Target, a DUF7693 domain-containing protein from Pseudomonas: MSQPLTAREVCQRLRDAALGVVTLRRIGEPTETGHVSVEIGGWRLVLDFEDQRLHQCEHCQCQTGREGSLADWQNYGTDPVSLLSTWELAQIERLLIES

Starting binder: SPSISRSTAIEPIRSLRQWLAEEAEKNGKLDARIVEEAMSVARLVAARVSEDIVEFFIRELEKAGLEYDELEEYSPEEVQKHIDVLEKLEEKLQ

All structures and outcomes here are computed predictions, and none has been measured in an experiment.

## Mutant 1: L16I

Suppose the binder takes the mutation L16I. What happens to binding?

Result: Predicted binding increases greatly, and this mutant becomes the parent sequence. Leu16, in the binder's first helix, packs against the target's Trp87, and Ile16 does the same. The contacts alone do not explain the gain, though isoleucine, which branches closer to the backbone, may fit the indole ring better.

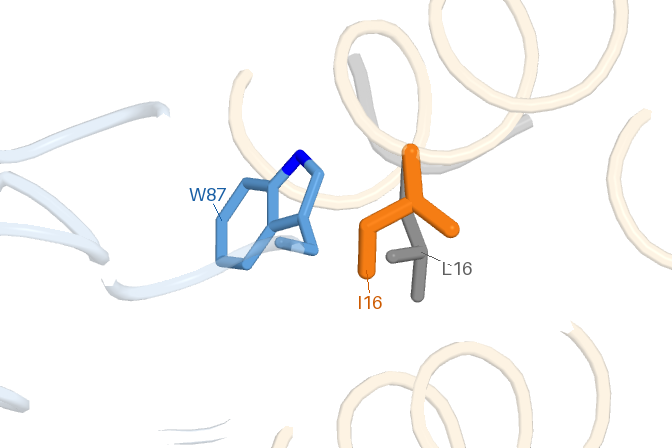
L16I beside the target's Trp87, with the old side chain gray, the new one orange and target residues blue. Throughout, dashed lines are the polar contacts of just the one model drawn; the text follows the consensus of the predictions, so the two can differ.

## Mutant 2: V41F

How would you characterise the effect of V41F on binding?

Result: Strongly unfavourable in the prediction. Val41, in the binder's second helix, rests against the target's Trp87 and Glu88. With phenylalanine there, the binder has no reliably predicted placement. The ring is probably too large for the space valine fills.

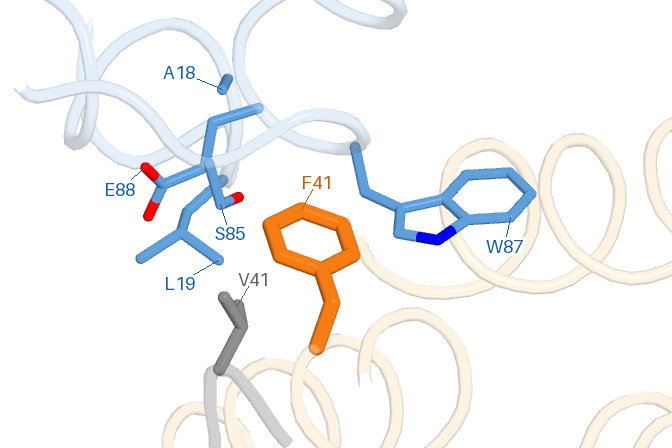
V41F with target residues Leu19, Ser85, Trp87 and Glu88.

## Mutant 3: V41I

Does V41I weaken or strengthen the association with the target?

Result: It is predicted to weaken it greatly. Ile41 still meets the target's Trp87 and Glu88, but the binder's Ser15 stops packing against Trp87, and its Glu37 loses the hydrogen bond to the side chain of the target's Thr86. One extra carbon seems enough to disturb the surrounding fit.

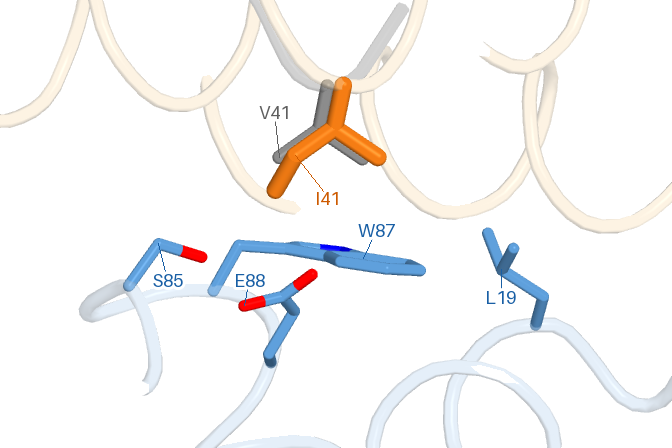
V41I with target residues Leu19, Ser85, Trp87 and Glu88.

## Mutant 4: S15W

Would the S15W mutant outcompete the parent sequence for the target?

Result: No, it is expected to lose by a wide margin. Ser15, in the binder's first helix, lies against the target's Trp87 and hydrogen-bonds to both Trp87 and Gln91. The mutant's binding mode is uncertain. Tryptophan removes the hydroxyl and likely crowds a spot suited to a small polar residue.

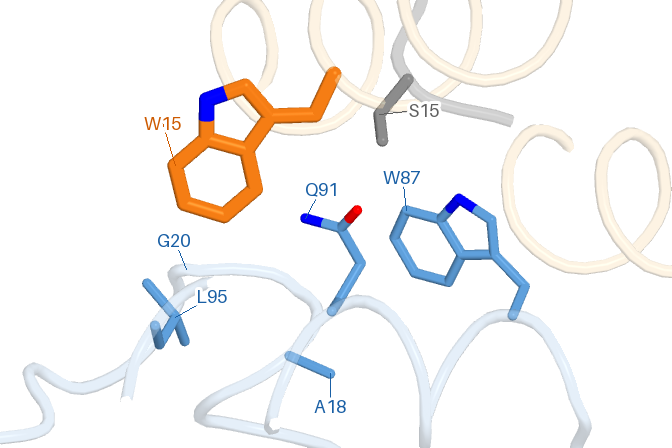
S15W with nearby target residues, including Trp87, Gln91 and Leu95.

## Mutant 5: R48Y

Where does the R48Y mutant land relative to the parent sequence?

Result: Far below it in predicted binding. Arg48, in the binder's second helix, forms a salt bridge with the target's Asp16. Tyrosine has no positive charge to offer, which may be why no dependable complex emerges.

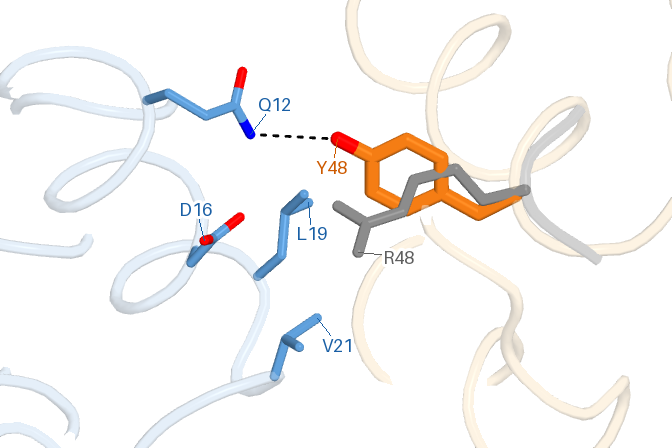
R48Y with target residues Gln12, Asp16, Leu19 and Val21.

## Mutant 6: R33L

Does R33L leave the binder holding the target better or worse than the parent sequence?

Result: Neither; predicted binding is about equal, and the mutation is not kept. Position 33, in the binder's second helix, makes no consistent target contact as arginine or leucine, so the lost charge probably matters little.

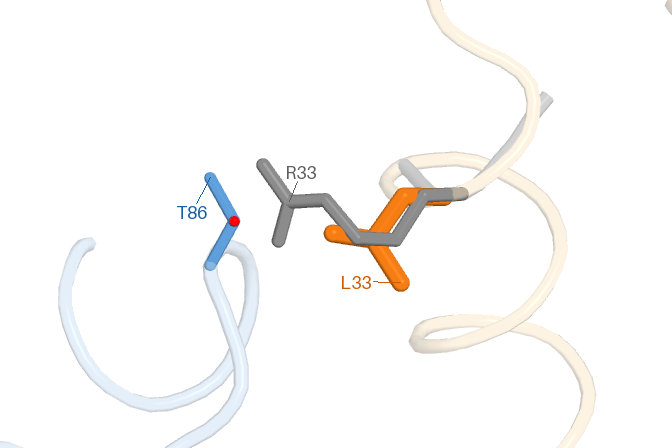
R33L with the target's Thr86.

## Mutant 7: E37D

What happens to binding when E37D is introduced?

Result: Computed binding falls sharply. Glu37, in the binder's second helix, packs against the target's Ser85 and hydrogen-bonds to both the backbone and side chain of Thr86. Asp37 keeps only the Ser85 contact, apparently because its carboxylate cannot reach as far. Elsewhere, the binder's Ser15 loses its packing against the target's Trp87, while the binder's Trp19 gains a contact with the target's Ala90.

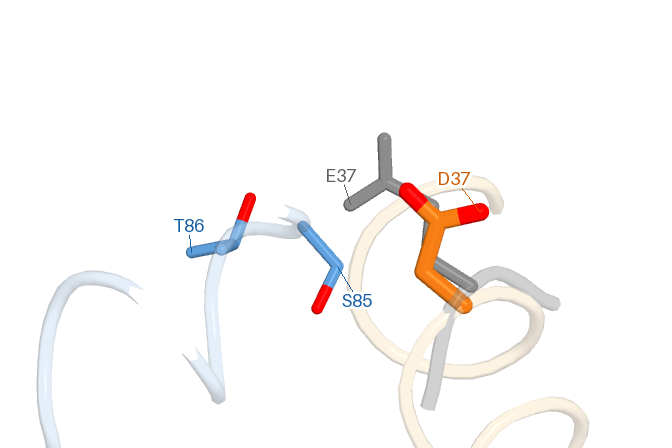
E37D with target residues Ser85 and Thr86.

## Mutant 8: S1E

What effect does S1E have on binding?

Result: The predicted effect is about neutral, so the parent sequence stands. Ser1, in the loop at the binder's N-terminus, only grazes the target's Gln12. Glu1 packs against Gln12 but also brings a negative charge near the target's Asp16. The added contact and the repulsion may cancel, or this end may simply matter little.

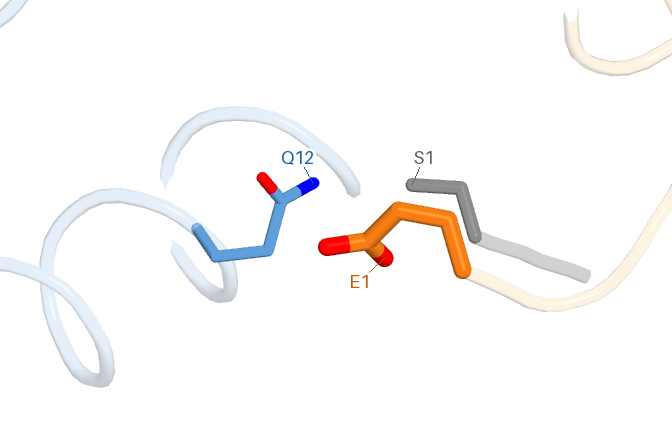
S1E with the target's Gln12.

## Mutant 9: R48I

Is the association stronger or weaker with R48I?

Result: Much weaker, according to the prediction. Isoleucine cannot replace the salt bridge from the binder's Arg48 to the target's Asp16, and the binder's position becomes uncertain. As with tyrosine, the missing charge is a likely cause.

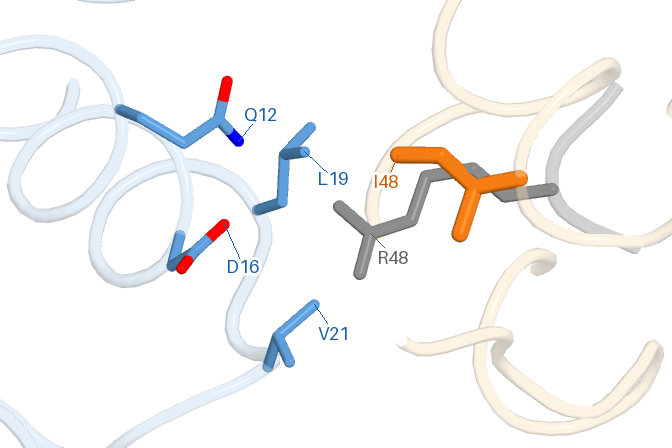
R48I with target residues Gln12, Asp16, Leu19 and Val21.

## Mutant 10: W19A

In competition for the target, would the W19A mutant beat the parent sequence?

Result: No, it is predicted to fall far behind. Trp19, in the binder's first helix, lies against the target's Thr86 and Trp87. With alanine, no trustworthy arrangement of the two proteins is found, presumably because a methyl group cannot cover the surface that the indole did.

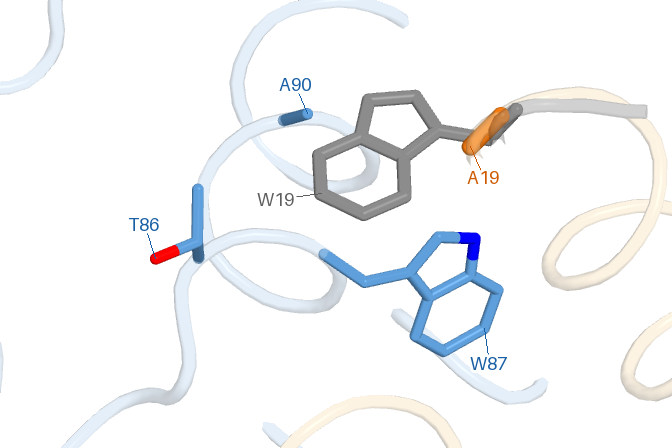
W19A laid onto the parent sequence's pose, with target residues Thr86, Trp87 and Ala90.

## Mutant 11: E37T

How does the E37T mutant compare with the parent sequence?

Result: Its modelled binding is far poorer. The binder's Glu37 hydrogen-bonds to the target's Thr86, whereas the threonine mutant cannot be placed on the target with confidence. Together with E37D, this suggests that being polar is not enough and that glutamate's reach matters.

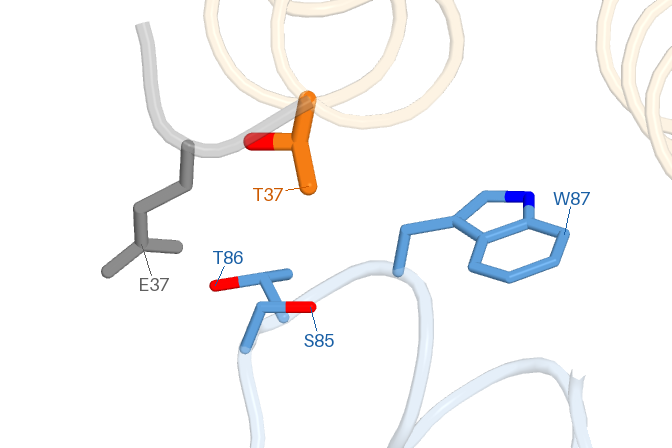
E37T with target residues Ser85, Thr86 and Trp87.

## Mutant 12: V41A

How does the binder's hold on the target fare with V41A?

Result: It is predicted to be much weaker, with no well-defined complex. Alanine probably leaves a gap where the binder's Val41 meets the target's Trp87 and Glu88. Since both larger and smaller side chains fare badly, this site appears to demand a close match in size.

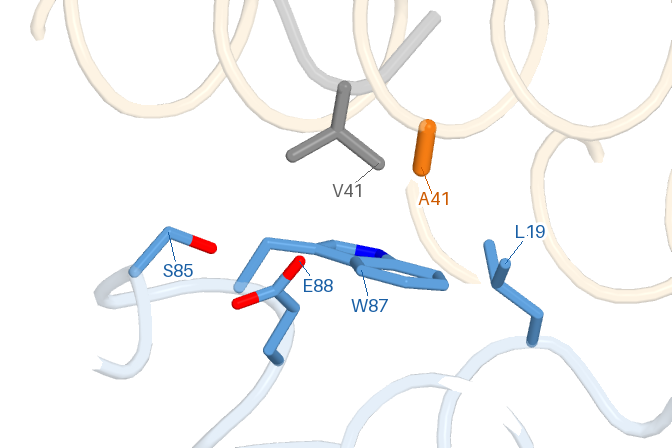
V41A with target residues Leu19, Ser85, Trp87 and Glu88.

## Mutant 13: W19F

If W19F is introduced, how does binding respond?

Result: Predicted binding decreases, though less severely than with W19A. The binder's Phe19 keeps the contact with the target's Trp87 but loses the one with Thr86. A single ring seems to do only part of the work of tryptophan's fused pair.

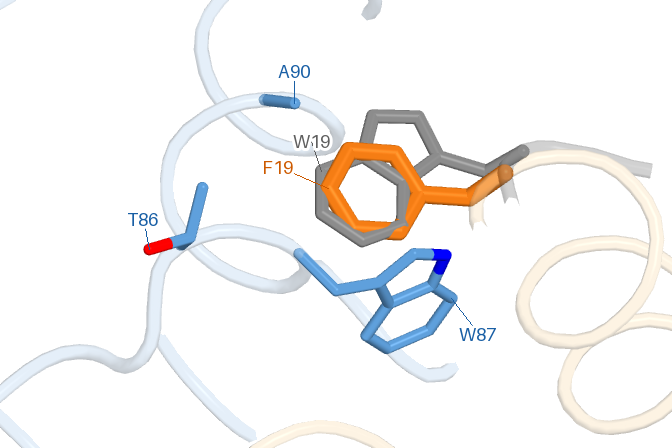
W19F with target residues Thr86, Trp87 and Ala90.

## Mutant 14: E11N

How would you describe the effect of E11N on binding?

Result: Favourable; predicted binding improves, and this mutant, which also carries L16I, becomes the parent sequence. Position 11, in the binder's first helix, has no lasting target contact before or after. The mutation removes a negative charge and may act indirectly, but the contacts do not account for the gain.

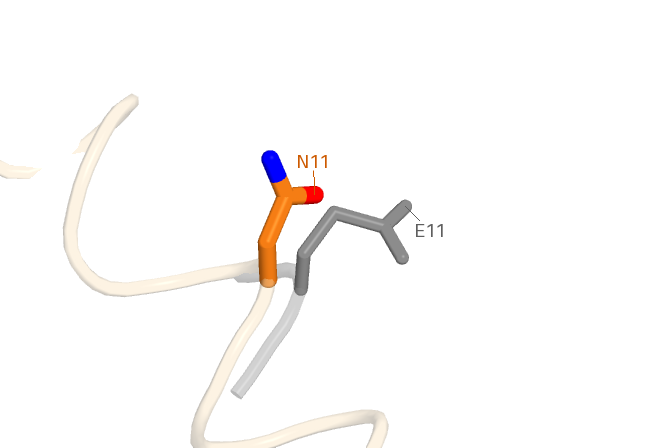
E11N, with no target residue close enough to be drawn.

## Mutant 15: S15L

Does S15L strengthen or weaken the binder's hold on the target?

Result: It is expected to weaken it. In the current parent sequence, the binder's Ser15 packs against the target's Trp87 and hydrogen-bonds to it. Leu15 loses that bond and only brushes the target's Trp87, Gln91 and Arg94. As with S15W, hydrophobic bulk seems a poor trade for a small hydroxyl.

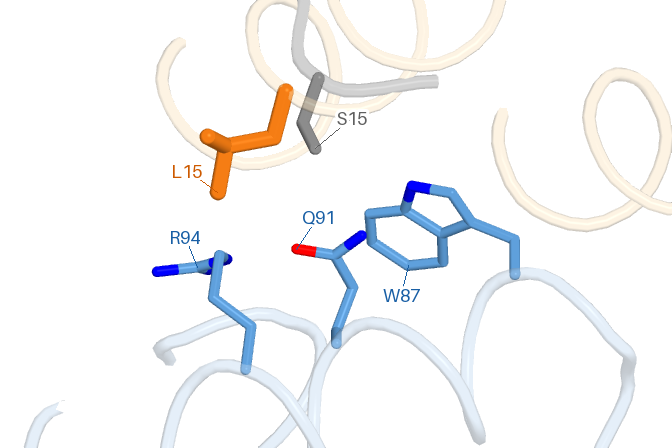
S15L with target residues Trp87, Gln91 and Arg94.

## Mutant 16: I16A

Would the I16A mutant win the target from the parent sequence?

Result: No, it is predicted to lose heavily. The binder's Ile16 packs against the target's Trp87, and cutting it back to alanine leaves the binding mode in doubt. Leucine and isoleucine both make this contact, so alanine is probably too short.

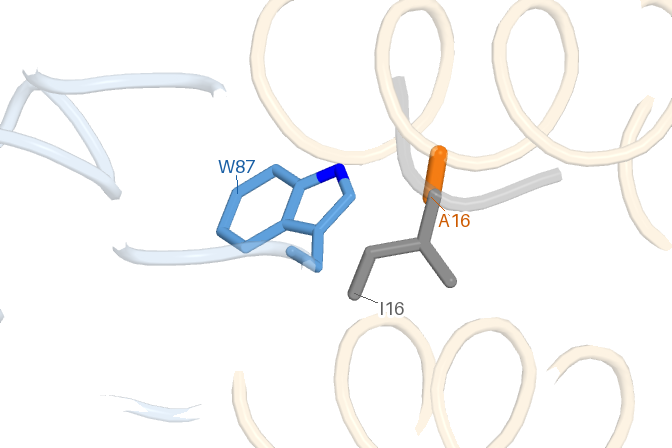
I16A with the target's Trp87.

## Mutant 17: R48L

Where does the R48L mutant stand against the parent sequence?

Result: Far below it in computed binding. The binder's Leu48 gives up the salt bridge to the target's Asp16 and makes only glancing contact with the target's Leu19. Every uncharged replacement tried here does much worse, which points to the charge pair as important.

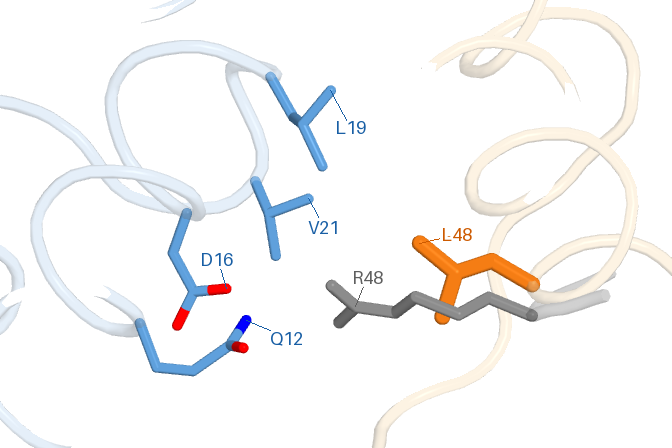
R48L with target residues Gln12, Asp16, Leu19 and Val21.

## What the target wants

The best design carries L16I and E11N and is predicted to bind far better than the starting binder, with a confidently modelled interface.

Final sequence: SPSISRSTAINPIRSIRQWLAEEAEKNGKLDARIVEEAMSVARLVAARVSEDIVEFFIRELEKAGLEYDELEEYSPEEVQKHIDVLEKLEEKLQ

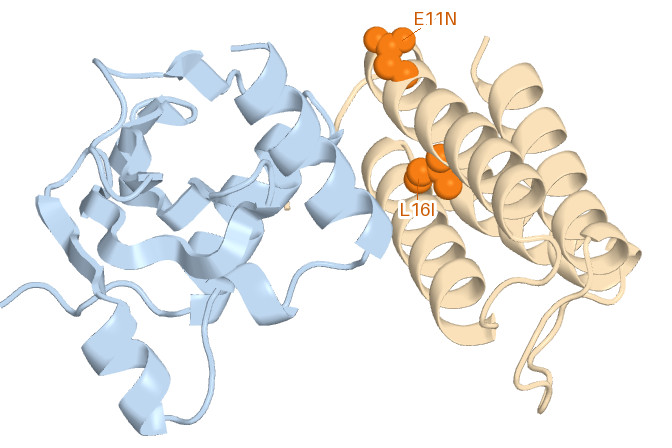
The final complex, with the target pale blue, the binder pale orange and the side chains changed by L16I and E11N as orange spheres.

The predictions favor a binder that closely surrounds the target's helical Trp87. On the binder, that means a small hydrogen-bonding serine at 15, isoleucine in preference to leucine at 16, a broad tryptophan at 19 and a compact valine at 41. The binder's Pro12 and Val45 add hydrophobic packing against the target's Leu19, though neither is varied here.

Two polar anchors are also favored: glutamate at binder position 37, long enough to hydrogen-bond to the target's Thr86, and arginine at 48, paired with the target's Asp16. Asparagine is preferred to glutamate at binder position 11 for unclear reasons, while positions 1 and 33 tolerate the mutations tried.

The changes to avoid in the binder, going by these predictions, are adding bulk at 15 or 41, shrinking 16, 19 or 41, shortening 37 and removing the positive charge at 48.